Substitutions in a minibinder against a Legionella DJ-1/PfpI family protein

The target is a DJ-1/PfpI family protein from Legionella pneumophila.

Target sequence: MPTSKKILMIVGDFNEDLEVYFPYQAMLMNNYLIDTVSPGKNKGDFIQTAVHDLDKPHLQSYTEKLGHLFPITADFSKITLKDYDALIIPGGRAAEYQRLNKDILAITRHFHETNKPIACICHGIQILAEALRNPVI

Starting binder sequence: SQDEDLRKFFKEFGQELRKIKQKHGDDEDKIFEDLEKAAEKLFKKYPSVKPYKPRILKAMKAIVVFVKIQ

Computed backbone of the complex, before any changes:
Amino acid sequence: MPTSKKILMIVGDFNEDLEVYFPYQAMLMNNYLIDTVSPGKNKGDFIQTAVHDLDKPHLQSYTEKLGHLFPITADFSKITLKDYDALIIPGGRAAEYQRLNKDILAITRHFHETNKPIACICHGIQILAEALRNPVI
Amino acid sequence: SQDEDLRKFFKEFGQELRKIKQKHGDDEDKIFEDLEKAAEKLFKKYPSVKPYKPRILKAMKAIVVFVKIQ
């Protein structure tokens, strides 16, 4: 039997809640396998999502409330990147620290360099931008 | 609740995505156009979801690139 395609989603505390739930459910409904991972977390752990406050449009930035606990489905330290066909990077405030994480950046570079699709949502693009930054020689 | 409406929205959207991919293959522009139409119907069905529309449309655009995987 042909193997199902596998999606890797890098998640973290204070990801925007719908930016995790929406792509996760969309992939499952389209018969993809999907794993969520986060540095320092194992299968059965959780991240804490956040919900963007919509009632303060006059502010130049935003406040947020806690969303839900979202499950980690695989051990970050044990993933085999070549087994995954695409990467999803949700947004929210998690991007602020995720873009500084060398392991997340290395994973992101793998998908770019192997020409596998990368979906960045909102602030998730900051991780891709940082991963592709040319080093100064 | 709003949470339950969001979950239903996302499930029904995923079902629509599968149908639209079957119709258009890997044509990202046509898939996105039909997904926007499907999303508009779902916003009418679940009015409590409408405040999240800008983020949902951005997330929808981001995942369309996956039409290139089987």

All structures and binding changes here are computed by a model that judges predicted interfaces; none is measured.

1. Q15L/R55K is predicted to bind more tightly than the starting binder. On binder helix 1, Leu15 replaces a polar glutamine against target Met29, a plausible match of nonpolar side chains. On helix 3, Lys55 keeps the arginine's salt bridge to target Glu19 and its packing on Glu16, Leu18 and His52, but drops the hydrogen bond to His52. Either substitution could supply the gain, and both enter the template, the best design so far.

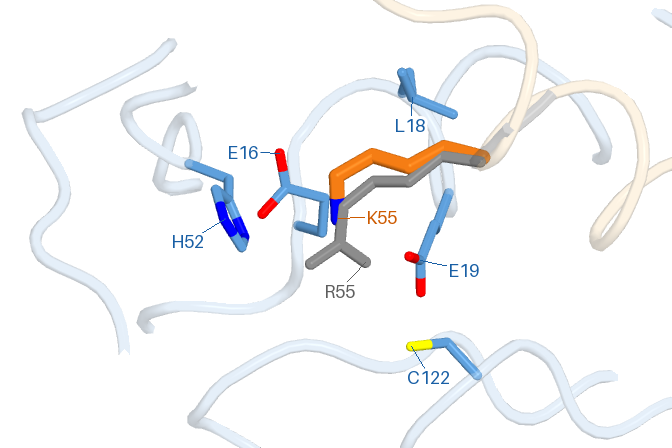
R55K beside target Glu16, Leu18, Glu19 and His52, with the old side chain gray, the new one orange and target residues blue. In every panel, a dashed line is a polar contact in that particular model; the description keeps to bonds found in a majority of the models.

2. With G14N, predicted affinity is far lower. In the template, Gly14 of helix 1 hydrogen-bonds through its backbone to target Asn30. The mutant has no reliable docked structure, so its contacts cannot be read. Glycine lets a helix approach a surface very closely, and an asparagine side chain probably has no room here. Gly14 stays.

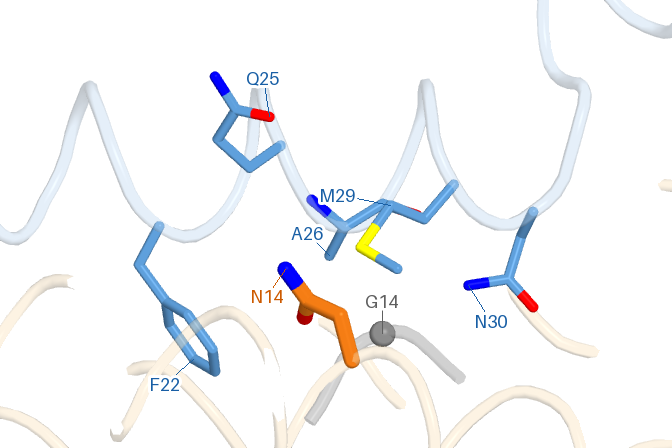
G14N with target Phe22, Gln25, Ala26, Met29 and Asn30.

3. A59I is predicted to stabilize the complex. Ala59, on binder helix 3, touches target Phe22 and Ile121. Isoleucine keeps those contacts and also reaches Leu18, Glu19 and Pro23, suggesting that it fills a mostly nonpolar hollow that alanine leaves partly empty. This mutant becomes the template.

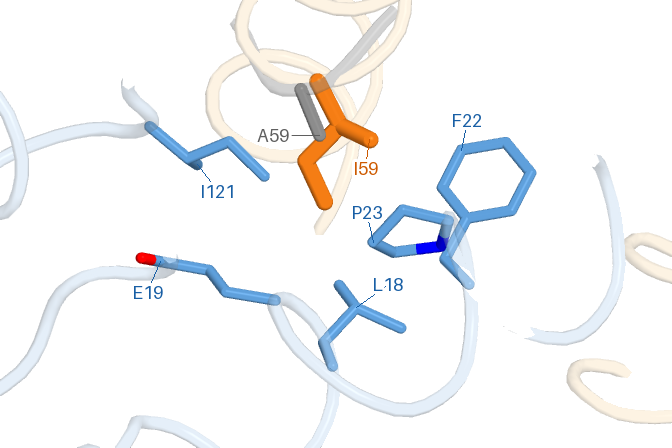
A59I among target Leu18, Glu19, Phe22, Pro23 and Ile121.

4. I59R is predicted to destabilize the complex severely. The model finds no dependable placement for this binder. Although target Glu19 offers a negative charge nearby, Ile59 lies mainly among nonpolar side chains, where a long, charged arginine is likely hard both to fit and to bury. The template keeps isoleucine.

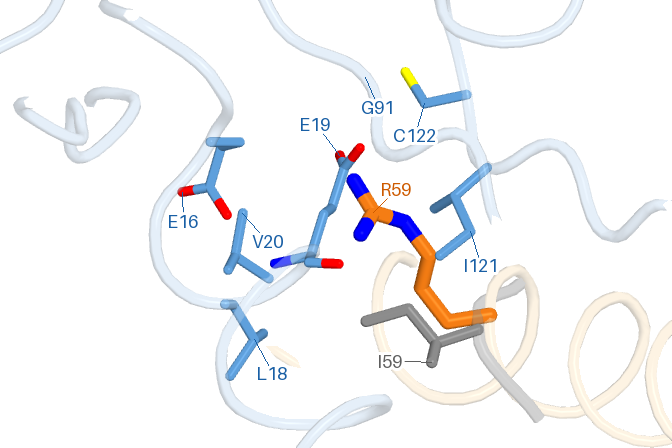
I59R laid onto the template's pose, near target Glu16, Leu18, Glu19, Ile121 and Cys122.

5. The F66W mutant is predicted to bind much more weakly. Phe66, late in binder helix 3, sits in a hydrophobic pocket formed by target Ile7, Met27, Ala86, Ile88, Pro117 and Ala119. Tryptophan retains the backbone hydrogen bond to target Tyr32 but loses touch with Ile7, Ala86 and Pro117. Its larger ring system seems too bulky to settle into the pocket, and it is not adopted.

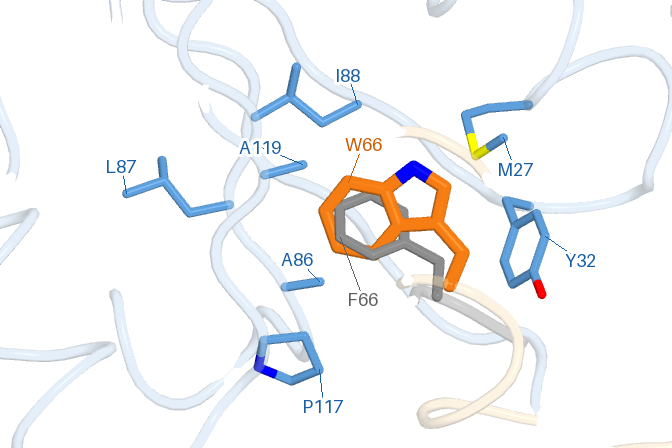
F66W with target Met27, Tyr32, Ala86, Ile88, Pro117 and Ala119.

6. I69L leaves predicted affinity about the same. Near the binder's C-terminus, leucine packs against target Lys5 and Pro117 as isoleucine does, and adds packing and a backbone hydrogen bond with Tyr32. Meanwhile, binder Gln70 loses its backbone hydrogen bond to Lys5. These changes may cancel, and Ile69 remains.

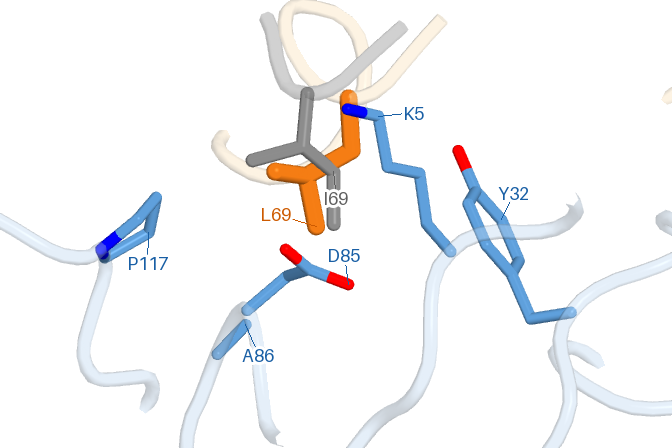
I69L beside target Lys5, Tyr32, Asp85, Ala86 and Pro117.

7. For I56M/I59W, predicted affinity falls sharply. Both helix 3 isoleucines rest on target Phe22 in the template, but the mutant's position on the target is too uncertain to interpret. Tryptophan may overfill the hollow that suits Ile59, although the methionine could also contribute. Neither substitution is kept.

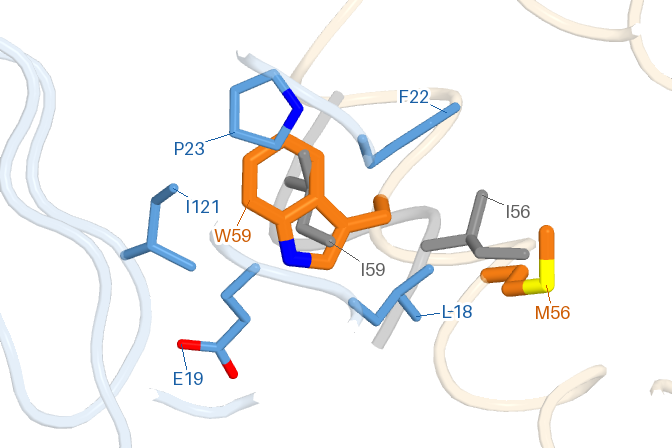
I56M/I59W with target Leu18, Glu19, Phe22, Pro23 and Ile121.

8. F10E is predicted to tighten binding. Phe10 of helix 1 packs on target Leu18 and Phe22, whereas glutamate lies against Tyr21, Phe22 and Gln25. Binder neighbors gain contacts too: Arg7 with target Tyr21, Phe9 with Phe22 and Ile56 with Leu18, though Ile59 loses Pro23 and Met60 loses Phe22. Glutamate forms no salt bridge, so the benefit may come from repacking once the bulky ring is gone. Glu10 joins the template.

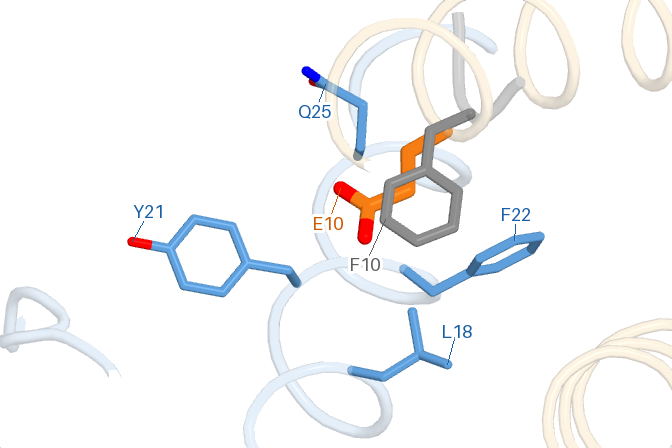
F10E next to target Leu18, Tyr21, Phe22 and Gln25.

9. F66M makes little difference to predicted affinity. Methionine reaches the same target pocket residues as phenylalanine, from Ile7 to Ala119, although the backbone hydrogen bond to Tyr32 disappears. The pocket apparently accepts a flexible hydrophobic chain as readily as a phenyl ring. With no clear gain, the template retains Phe66.

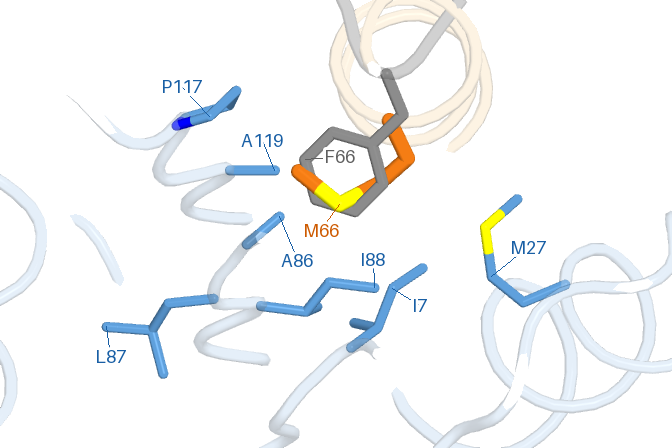
F66M among target Ile7, Met27, Ala86, Ile88, Pro117 and Ala119.

10. F66W, now in the template carrying Glu10, is again predicted to destabilize the complex greatly. This time tryptophan contacts most of the pocket but misses target Pro117. Its backbone hydrogen bond to target Tyr32 is lost, as is the hydrogen bond from binder Lys21 to that tyrosine. The missing contacts differ from those in mutant 5, which points to ring size as the shared problem. Phe66 stays.

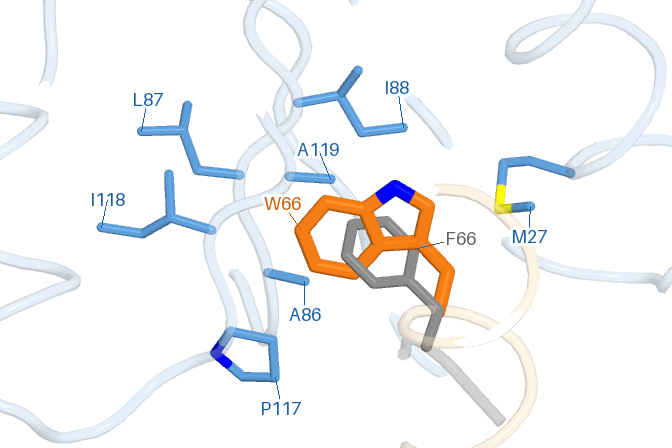
F66W with target Met27, Ala86, Ile88, Pro117 and Ala119.

11. The K55L mutant is predicted to bind about as tightly as the template. Leucine gives up the salt bridge to target Glu19 and the contact with Glu16, while still packing on Leu18 and Glu19. The charge pair thus appears dispensable, perhaps because water competes for it or because nonpolar packing makes up the difference. Lys55 is retained.

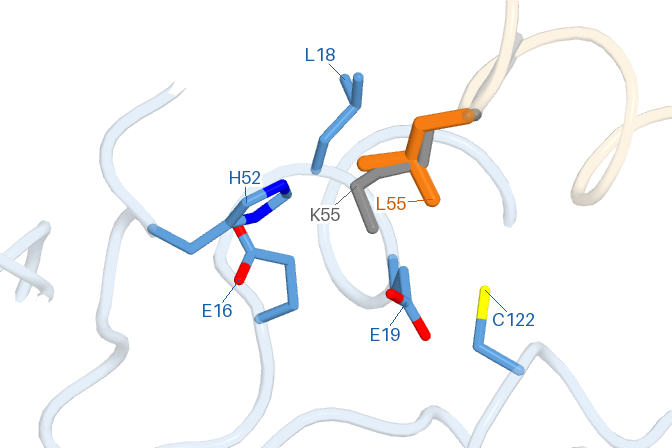
K55L beside target Glu16, Leu18, Glu19 and His52.

12. Predicted affinity is lower for D3Y/K41R. At the start of binder helix 1, Asp3 hydrogen-bonds to target His68; tyrosine trades that bond for packing on Val51 and His68. Position 41, on helix 2, makes no lasting target contact as either lysine or arginine. The lost hydrogen bond is a plausible cause, but the substitutions are not tested separately, and both are dropped.

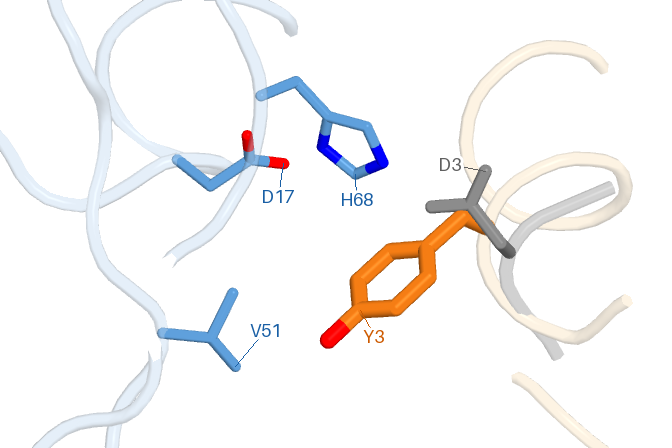
D3Y near target Asp17, Val51 and His68.

13. F9W has essentially no effect on the predicted stability of the complex. Either aromatic side chain at this helix 1 position touches only target Phe22. There seems to be room for tryptophan here, but no further target surface for it to cover. The template is unchanged.

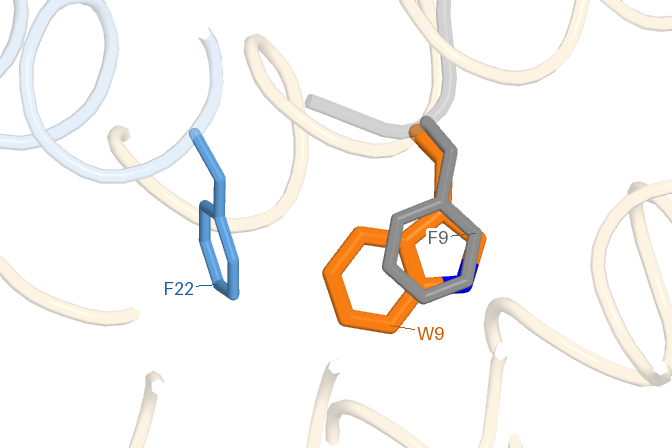
F9W next to target Phe22.

14. E10A/K11R/I59R is predicted to bind far more weakly. In the template, Glu10 and Lys11 cover target Tyr21, Phe22, Gln25 and Met29 between them, while Ile59 fills its hollow. The mutant cannot be docked with any certainty. I59R alone has a similar effect in mutant 4 and is the likely cause, so little can be learned about Ala10 or Arg11. None is carried forward.

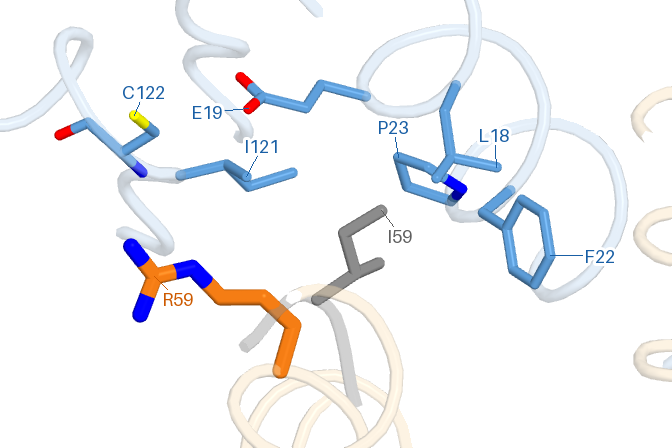
I59R with target Leu18, Glu19, Phe22, Pro23, Ile121 and Cys122.

15. With D29K, predicted affinity holds roughly steady. Position 29 lies on binder helix 2, and neither aspartate nor lysine makes a persistent contact with the target. That probably explains why even a charge reversal matters so little. Asp29 remains.

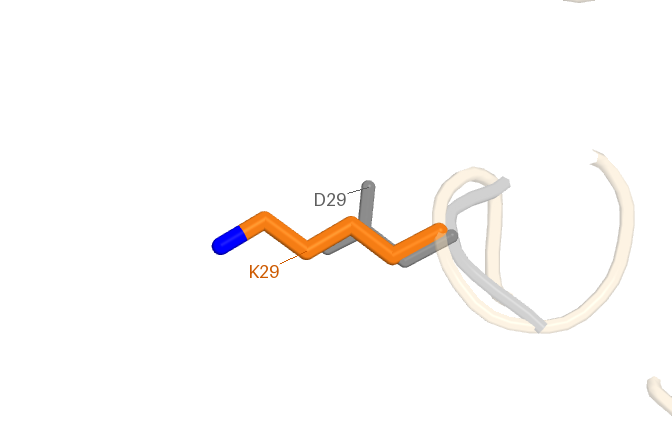
D29K, with no target residue close enough to be drawn.

16. F13M/E33K/F66M is predicted to stabilize the complex substantially. Met13 on helix 1 takes over phenylalanine's contact with target Phe22, while position 33 on helix 2 stays out of steady contact. Met66 packs on target Met27, Ala86, Ile88 and Ala119, giving up Ile7, Pro117 and the backbone hydrogen bond to Tyr32. Elsewhere, binder Ile59 gains target Pro23, Met60 gains Phe22 and Ala62 gains Ile121, hinting that helix 3 seats more closely. Since F66M alone is neutral in mutant 9, the gain seems to need F13M, E33K or both, possibly together with Met66. All are kept.

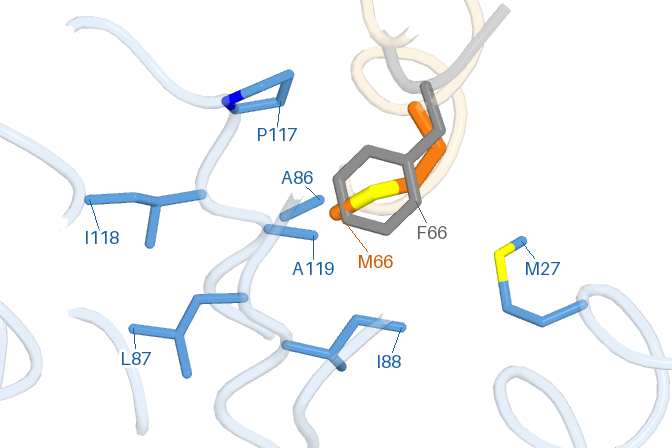
F66M among target Met27, Ala86, Ile88, Pro117 and Ala119.

Mutant 16 is the best design overall, carrying F10E/F13M/Q15L/E33K/R55K/A59I/F66M. Its interface is modelled with confidence, and its predicted affinity is far higher than that of the starting binder.

Final binder sequence: SQDEDLRKFEKEMGLELRKIKQKHGDDEDKIFKDLEKAAEKLFKKYPSVKPYKPKILKIMKAIVVMVKIQ

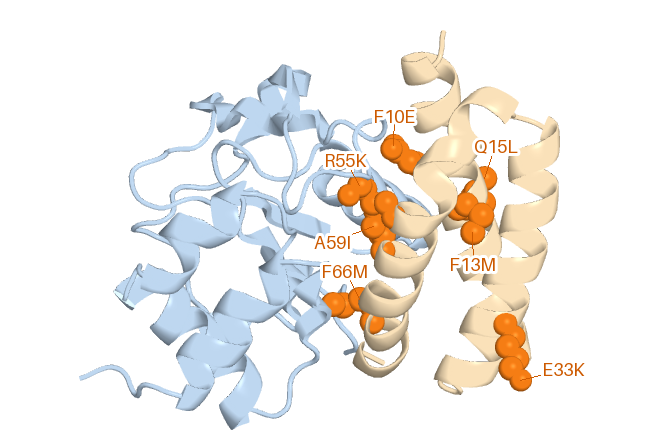
The final complex, with the target pale blue, the binder pale orange and side chains that differ from the start as orange spheres.

Against this target, the predictions favor moderately sized hydrophobic side chains along binder helix 3. Position 59 does best with isoleucine, in the hollow bounded by target Leu18, Phe22, Pro23 and Ile121. Position 66 takes methionine or phenylalanine, in the pocket around target Met27, Ala86, Ile88 and Ala119. The edges are more forgiving: lysine or leucine serves at 55, and isoleucine or leucine at 69.

On helix 1, the model favors glycine at 14, close against target Asn30, and glutamate over phenylalanine at 10, beside target Tyr21, Phe22 and Gln25. Asp3, hydrogen-bonded to target His68, looks worth keeping. Met13 on target Phe22 and Leu15 on target Met29 belong to the best design, though neither is tested alone.

The substitutions to avoid, by these predictions, are asparagine at 14, arginine and probably tryptophan at 59, and tryptophan at 66. Extra bulk appears to help only where the target leaves space to fill.